Student: The target is the flagellar protein FliJ from Gammaproteobacteria, and the site lies along its helical surface.

Target sequence: MKKPSKIWKEFSQIISIIDIGIGKQQRKLIKLNKQKELLINNINEFSLEIEHQQEKLKFLVIGKEQEAIKLFFKRKDNLKSHIESLFFDASLVQNELENLNVEIKKTEAEKLRLEKRKDILEELKKQII

Starting minibinder, 93 residues: RRARRFSRRERRRVERAFARLYRKFGPALDEGALETPRRRRAFLSIVEALENTDDPEERRRLKRQLARFLRFAIKLMGEDGKDAIAALLRAIQ

Structure prediction before any mutation:
């Protein structure tokens, strides 16, 4: 078996650097996917709270106290405003998730690019005697 | 494909419109659309992302997010702030 050539050693060094880059992208994907899980759970929590407040609004009744009609409409308006705020805050989390999915897609594309480059260099390395 | 910077002309227009809005309605915004840390982070994140991306599809997506934020701000401010927020919405188109 011949001694490794200078070109063979250079390909091996480049492949090692590419492997480090692939690992970096994979660790980043693990972090991003954990973050994604948290955002999805947060959206589910908003959905449950919105449903709860919509039920409160649906079953709101006029009391017997002084100025009950005025108080009822104040409570109704407050609940409507609260529900609108919950929808808006949920939409902000949905925006974060949308942005995170873009970052995940970019990270996956870079990992794939590096994997393809490694595969090419490994095949070329095999052709060196 | 490399990311492109947000247009300097569009940035200046948005910045001027926001400065006019905040100068007159800053306290109302701080008690409403910008009341919580989540809302403040979301707003600043959208603006920063618009400054740093030239991808037309990404810019359209981010402009939709900002427009939704500003429509919510209009609901909270009533008649006094509507013209200033509408001017900002026009500037981000």
């Amino acid at each position: 078996m011949k001694k490794p050539s200078k070109i063979w050693k250079e390909f091996s060094q480049i492949i090692s650097i590419i492997d480090i880059g692939i690992g970096k992208q994979q660790r980043k994907l693990i972090k991003l996917n954990k973050q994604k899980e948290l955002l999805i759970n947060n959206i589910n929590e908003f959905s449950l709270e919105i449903e709860h407040q919509q039920e409160k609004l649906k079953f709101l009744v006029i009391g017997k106290e002084q100025e009950a009609i005025k108080l009822f409409f104040k409570r109704k308006d407050n609940l409507k405003s609260h529900i609108e705020s919950l929808f808006f805050d949920a939409s902000l989390v949905q925006n974060e998730l949308e942005n995170l999915n873009v970052e995940i897609k970019k990270t996956e594309a870079e990992k794939l690019r590096l994997e393809k480059r490694k595969d090419i260099l490994e095949e070329l390395k095999k052709q060196i005697i | 494909r490399r990311a492109r910077r947000f247009s300097r002309r569009e940035r200046r227009r948005v910045e001027r419109a926001f400065a006019r809005l905040y100068r007159k309605f800053g306290p109302a915004l701080d008690e409403g659309a910008l009341e919580t840390p989540r809302r403040r982070r979301a707003f600043l994140s959208i603006v920063e992302a618009l400054e740093n991306t030239d991808d037309p599809e990404e810019r359209r997506r981010l402009k939709r997010q900002l427009a939704r934020f500003l429509r919510f701000a209009i609901k909270l401010m009533g008649e006094d702030g509507k013209d200033a927020i509408a001017a900002l919405l026009r500037a981000i188109q």

How are swaps judged?

Tutor: Each round compares a variant with the reference, the best design so far. However plausible, all structures and outcomes here are computed, not measured. Residues belong to the binder unless marked as the target's.

Student: Round 1 makes E15L and F69N. Glu15 has no steady contact, while Phe69 rests on target Phe88 and Leu92. How does binding change?

Tutor: Predicted binding erodes sharply, and no reliable pose emerges. Losing the ring's hydrophobic contact is the likelier cause, though neither swap is isolated.

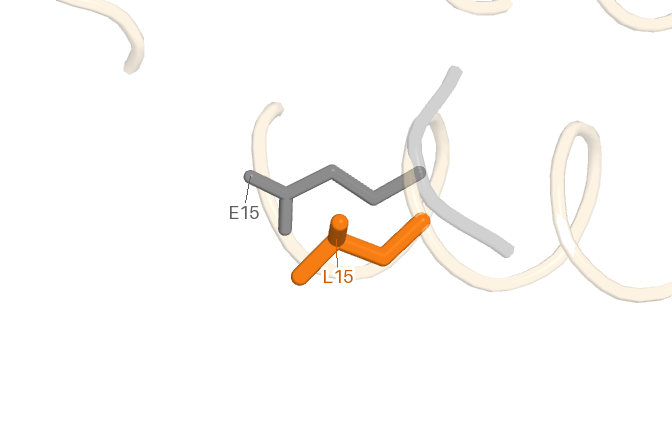
E15L overlaid on the reference pose, old side chain gray and new orange, with no target residue (otherwise blue) close enough to draw. In every panel, a dashed line is a polar contact in that particular model; only those that persist from model to model count as bonds in the text.

Student: Round 2 makes R68Q and K75R. Arg68 touches target Ser91 and hydrogen-bonds to target Asn95; Lys75 grazes target Glu84. Is this a poorer binder?

Tutor: No, it is predicted to be better, and becomes the reference. Gln68 hydrogen-bonds to target Ser91 and Asn95, and Arg75 forms a salt bridge with target Glu84. Arg64 also replaces Arg61 in bridging to target Glu98. Glutamine's amide may suit its polar neighbors, and arginine's reach may help.

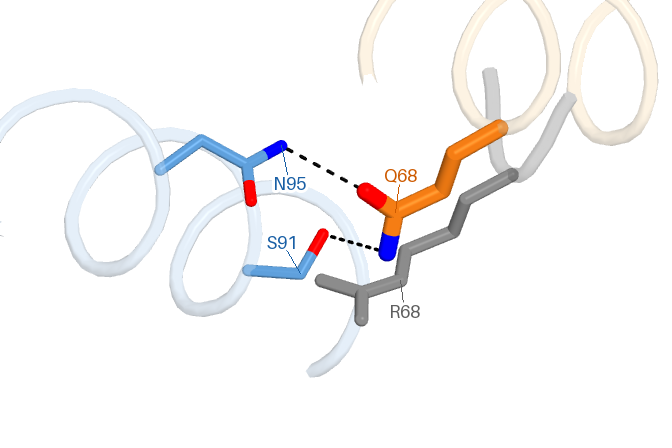
R68Q with target Ser91 and Asn95.

Student: Round 3 makes E58D and F69Q. Glu58 pairs with target Lys106, and Phe69 lies against target Phe88 and Leu92. Is affinity intact?

Tutor: No, predicted affinity drops steeply, with no dependable pose. A polar amide probably suits that hydrophobic patch poorly, though the shorter acid could also matter.

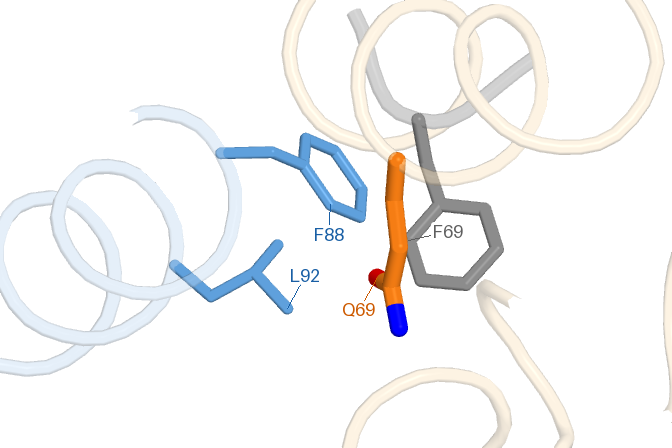
F69Q overlaid on the reference pose, with target Phe88 and Leu92.

Student: Round 4 combines F69Q, at that same patch, with L76G, whose leucine has no steady contact. Does this do anything to binding?

Tutor: Yes, it greatly weakens modelled binding, leaving no convincing pose. Besides the lost ring, flexible glycine may destabilize helix 3.

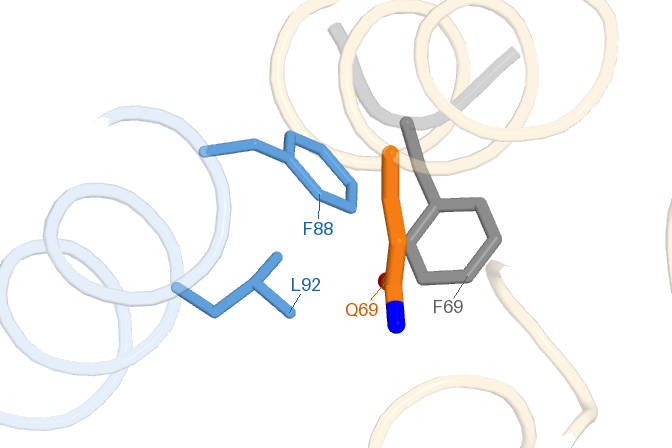
F69Q on the reference pose, beside target Phe88 and Leu92.

Student: Round 5 makes R39K and F72Q. Arg39 lies on target Phe88 and Leu92 and bridges to target Asp89; Phe72 also meets target Phe88. Is affinity gained or lost?

Tutor: Much is predicted to be lost, and the pose is uncertain. Lysine keeps the charge but lacks arginine's flat tip, and glutamine lacks the ring, so either might loosen the packing.

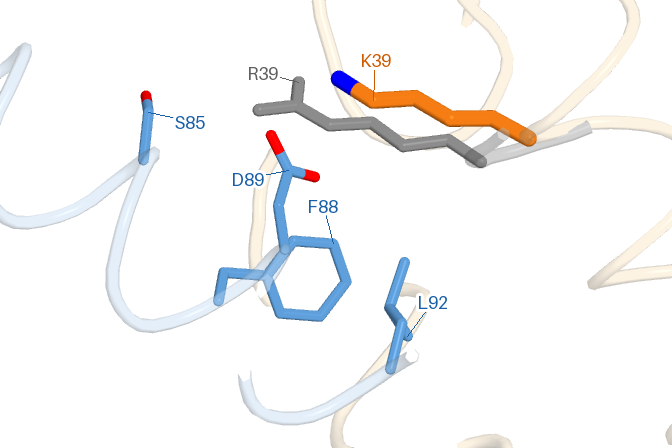
R39K on the reference pose, with target Ser85, Phe88, Asp89 and Leu92.

Student: Round 6 makes A28E in helix 1 and L44A in helix 2, where neither residue steadily touches the target. True or false: affinity rises.

Tutor: True, predicted affinity goes up, and this becomes the reference. Neither new residue makes steady contact, so the contacts don't explain the gain.

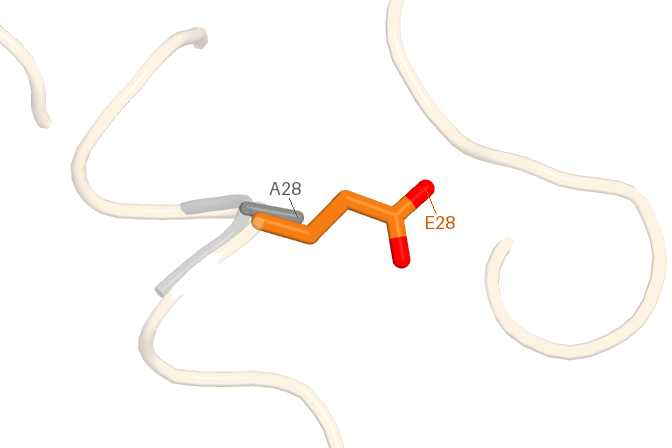
A28E, with no target residue close enough to draw.

Student: Round 7 makes L62I and Q68Y. Leu62 brushes target Asn99, and Gln68 hydrogen-bonds to target Asn95. Briefly, what happens to binding?

Tutor: It is predicted to erode. Ile62 has no steady contact, and Tyr68 trades the hydrogen bond for packing against target Phe88. Glu58's salt bridge and Arg61's hydrogen bond to target Asn99 also go. These polar losses may outweigh the new contacts.

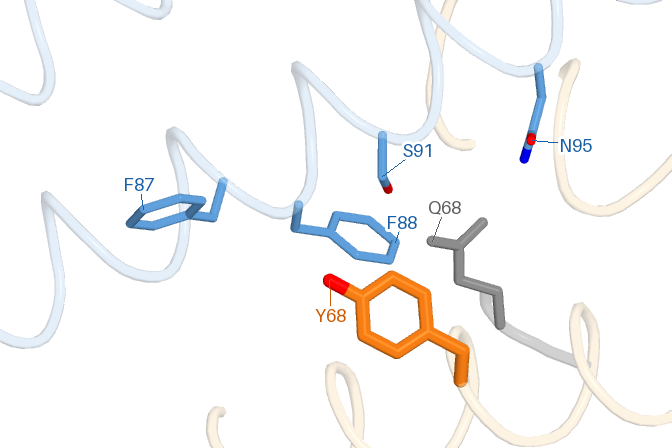
Q68Y with target Phe87, Phe88, Ser91 and Asn95.

Student: Round 8 makes R39N and E58Y. Arg39 contacts target Phe88, Asp89 and Leu92, while Glu58 pairs with target Lys106. Is the variant a poorer binder?

Tutor: Yes, far poorer in the prediction, with no trustworthy pose. Both swaps remove a charge used in a salt bridge, so either could be responsible.

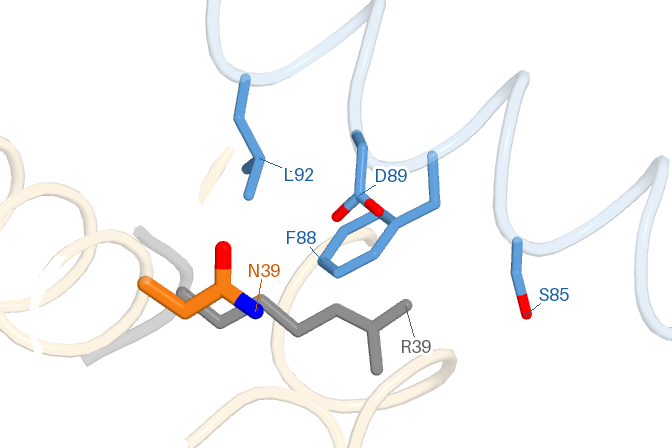
R39N on the reference pose, with target Ser85, Phe88, Asp89 and Leu92.

Student: Round 9 makes E58P and Q65M. Glu58 bridges to target Lys106; Gln65 rests on target Asn95 and hydrogen-bonds to target Glu98 and Asn99. Does affinity hold?

Tutor: No, computed affinity falls sharply, and the binder cannot be placed reliably. Methionine cannot replace those hydrogen bonds, while proline removes a charge and may disturb the helix.

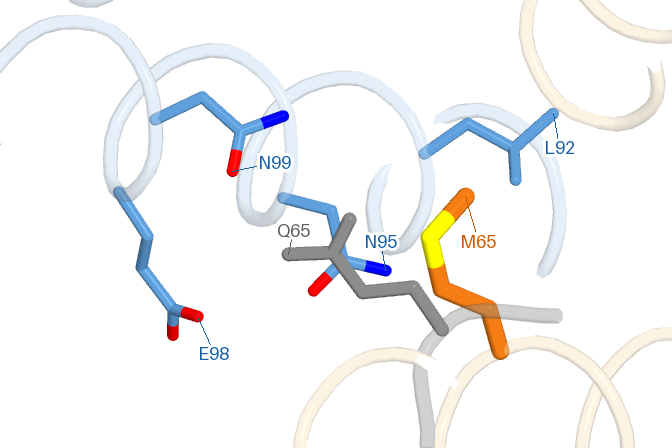
Q65M with target Leu92, Asn95, Glu98 and Asn99.

Student: Round 10 makes A19T and F72R. Ala19 has no steady contact, and Phe72 leans on target Phe88. Any effect on binding?

Tutor: Yes, it is predicted to be much weaker, with no settled pose. Putting a charge at a hydrophobic contact is a plausible cause.

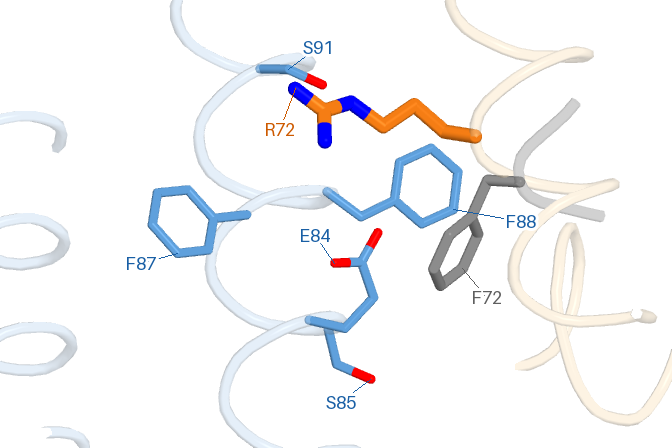
F72R with target Glu84, Ser85, Phe87, Phe88 and Ser91.

Student: Round 11 makes E58D and I74A. Glu58 pairs with target Lys106; Ile74 has no steady contact. Tell me whether affinity is gained or lost.

Tutor: The variant gains predicted affinity and becomes the reference. Asp58 keeps the bridge, Ala74 stays off the interface, and Arg38 gains contact with target Asp89. Neither swap can claim the credit, but the shorter acid seems tolerated, pointing to F69Q as round 3's problem.

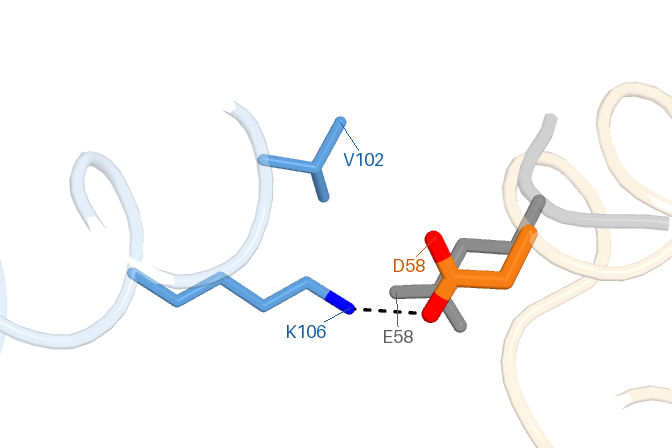
E58D with target Val102 and Lys106.

Student: Round 12 repeats F69Q and L76G on this reference. Phe69 covers target Phe88 and Leu92; Leu76 has no steady contact. True or false: affinity rises.

Tutor: False; expected affinity goes far down, again without a reliable pose. The intervening swaps apparently cannot compensate.

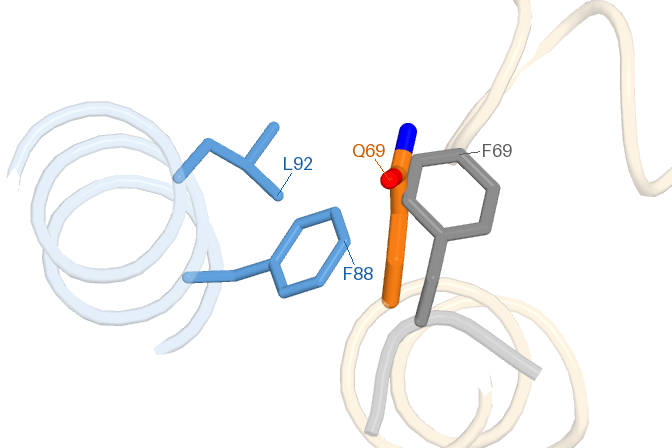
F69Q placed on the reference pose, with target Phe88 and Leu92.

Student: Round 13 makes D30V in helix 1 and G81F in helix 4, both at positions without steady target contact. How does binding change?

Tutor: Modelled binding erodes. Neither new residue steadily touches the target, and the interface even gains contacts elsewhere, so contacts leave the decline unexplained.

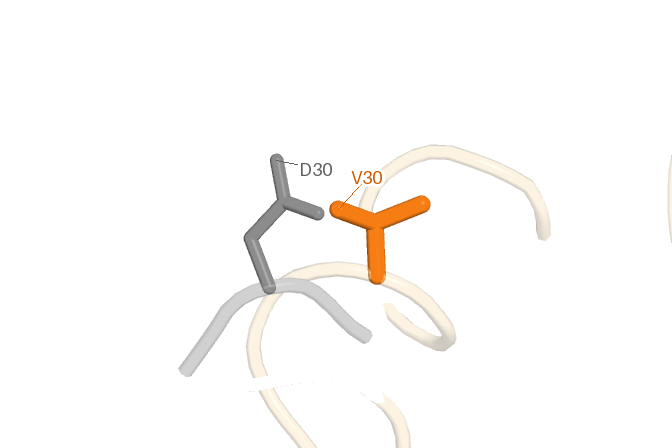
D30V, with no target residue near enough to show.

Student: Round 14 makes K63L and F69Q. Lys63 has no steady contact; Phe69 sits on target Phe88 and Leu92. Is this a poorer binder?

Tutor: Yes, it is predicted to be far poorer, with no credible pose. F69Q fares badly with different partners, strongly suggesting that the ring matters.

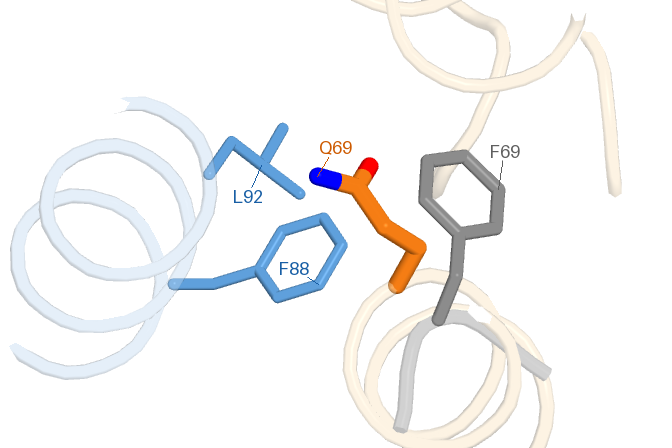
F69Q overlaid on the reference pose, near target Phe88 and Leu92.

Student: Round 15 makes A42S and D58Y. Ala42 touches target Leu92, and Asp58 bridges to target Lys106. Is affinity left intact?

Tutor: No, predicted affinity plunges, and the pose is unresolved. A hydroxyl beside that leucine, the lost salt bridge, or both could explain it.

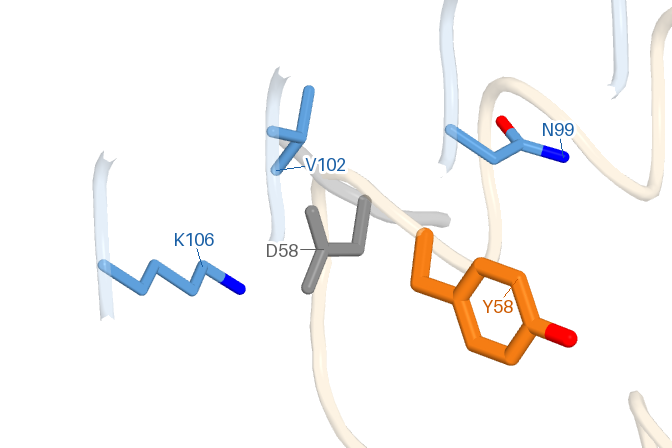
D58Y on the reference pose, with target Asn99, Val102 and Lys106.

Student: Round 16 makes Q65R and F72R. Gln65 meets target Asn95, Glu98 and Asn99; Phe72 meets target Phe88. Does binding change at all?

Tutor: Yes, computed binding weakens greatly. Arg65 keeps those partners, now bridging to target Glu98, and Arg72 touches target Phe88 and hydrogen-bonds to target Ser91. However, Asp58 loses its bridge, and Arg38 leaves target Phe46 and Asp89. The long arginines may shift the overall fit.

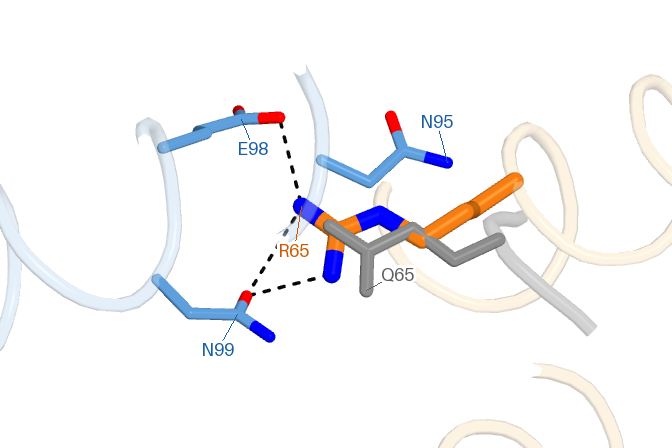
Q65R with target Asn95, Glu98 and Asn99.

Student: Round 17 makes D58N and Q65K. Asp58 pairs with target Lys106, and Gln65 engages target Asn95, Glu98 and Asn99. Does the variant gain or lose affinity?

Tutor: It loses heavily in the prediction. Lys65 hydrogen-bonds to target Asn95 and bridges to target Glu98, but misses target Asn99. Asn58 has no steady contact despite matching aspartate in size, suggesting that charge matters there.

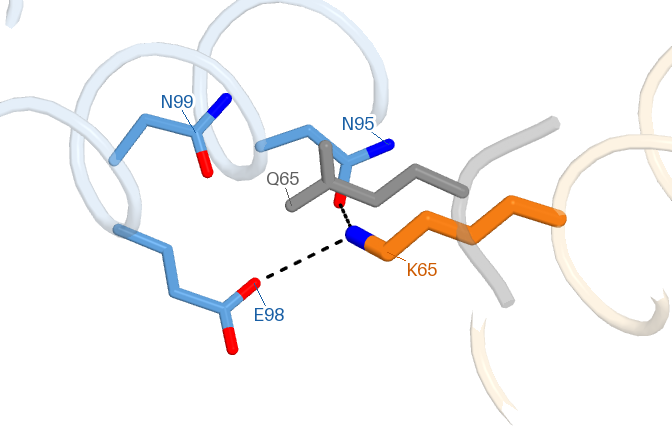
Q65K with target Asn95, Glu98 and Asn99.

Student: Round 18 makes R38F and F72M. Arg38 rests against target Phe46 and Asp89, and Phe72 against target Phe88. True or false: this boosts affinity.

Tutor: False; predicted affinity goes down. Phe38 touches target Asp89 and Leu92 but misses target Phe46, while Met72 meets target Phe87 and Phe88. The loss is milder than in variants with glutamine or arginine at 72, perhaps because methionine remains hydrophobic.

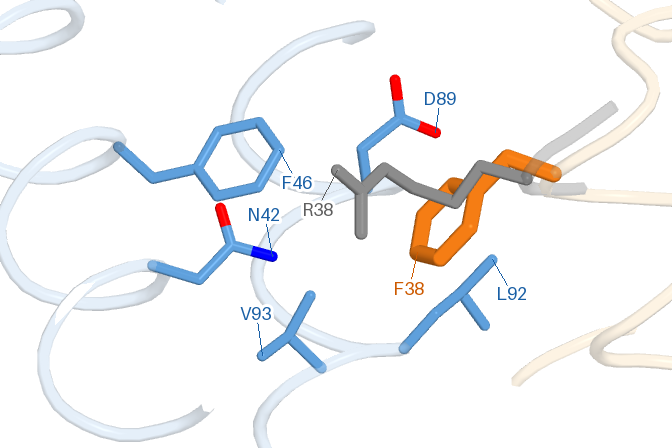
R38F with target Asn42, Phe46, Asp89, Leu92 and Val93.

Student: Round 19 makes Q68Y and R75Y. Gln68 hydrogen-bonds to target Asn95, and Arg75 bridges to target Glu84. What does this do to binding?

Tutor: It severely erodes predicted binding. Tyr68 abandons target Asn95, touching target Phe88 and hydrogen-bonding to target Ser91. Tyr75 touches and hydrogen-bonds to target Glu84, but without a charge. Losing either original interaction may contribute.

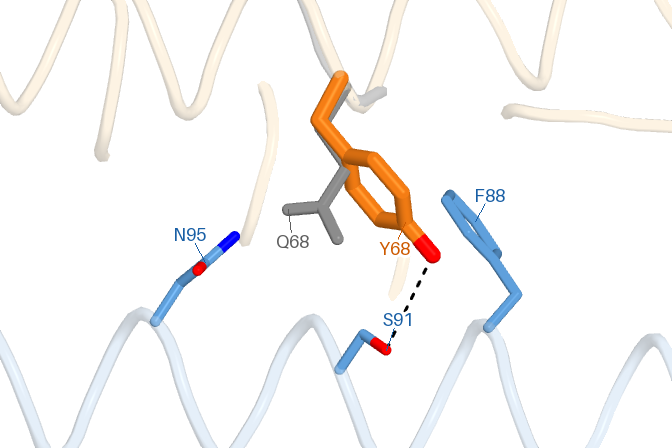
Q68Y with target Phe88, Ser91 and Asn95.

Student: Which design is best overall?

Tutor: The round 11 design, predicted to bind far better than the start. It carries A28E, L44A, E58D, R68Q, I74A and K75R.

Its sequence: RRARRFSRRERRRVERAFARLYRKFGPELDEGALETPRRRRAFASIVEALENTDDPEDRRRLKRQLAQFLRFAARLMGEDGKDAIAALLRAIQ

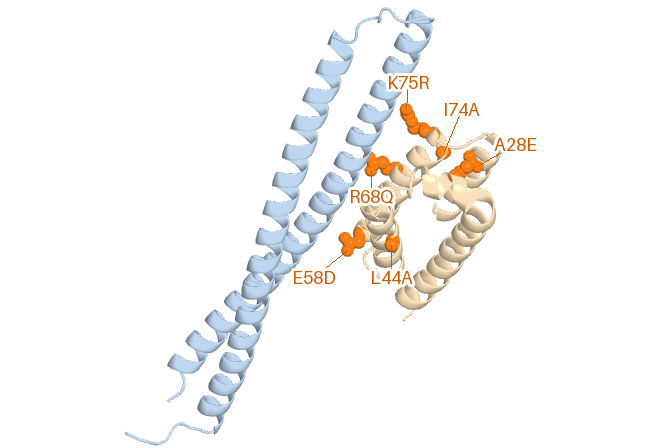
The final complex, target pale blue and binder pale orange, with side chains that differ from the start as orange spheres.

Student: What does this target want from a binder?

Tutor: The predictions favor a hydrophobic center: Phe69 and Phe72 against target Phe88, with Phe69 and small Ala42 against target Leu92. Arg39 lies across that patch and pairs with target Asp89, while Arg38 reaches target Phe46.

Beside it, they favor neutral amides, Gln65 and Gln68, for the polar stretch around target Asn95, with Arg61 joining Gln65 at target Asn99. Complementary charges complete the site: Arg75 for target Glu84, Arg64 for target Glu98, and Asp55 plus an acid at 58 for target Lys106.

Because the swaps come in pairs, each preference is an inference. Still, the predictions argue against polar replacements at 69 or 72, uncharged residues at 58, tyrosine at 68, and replacing Arg39 or Gln65.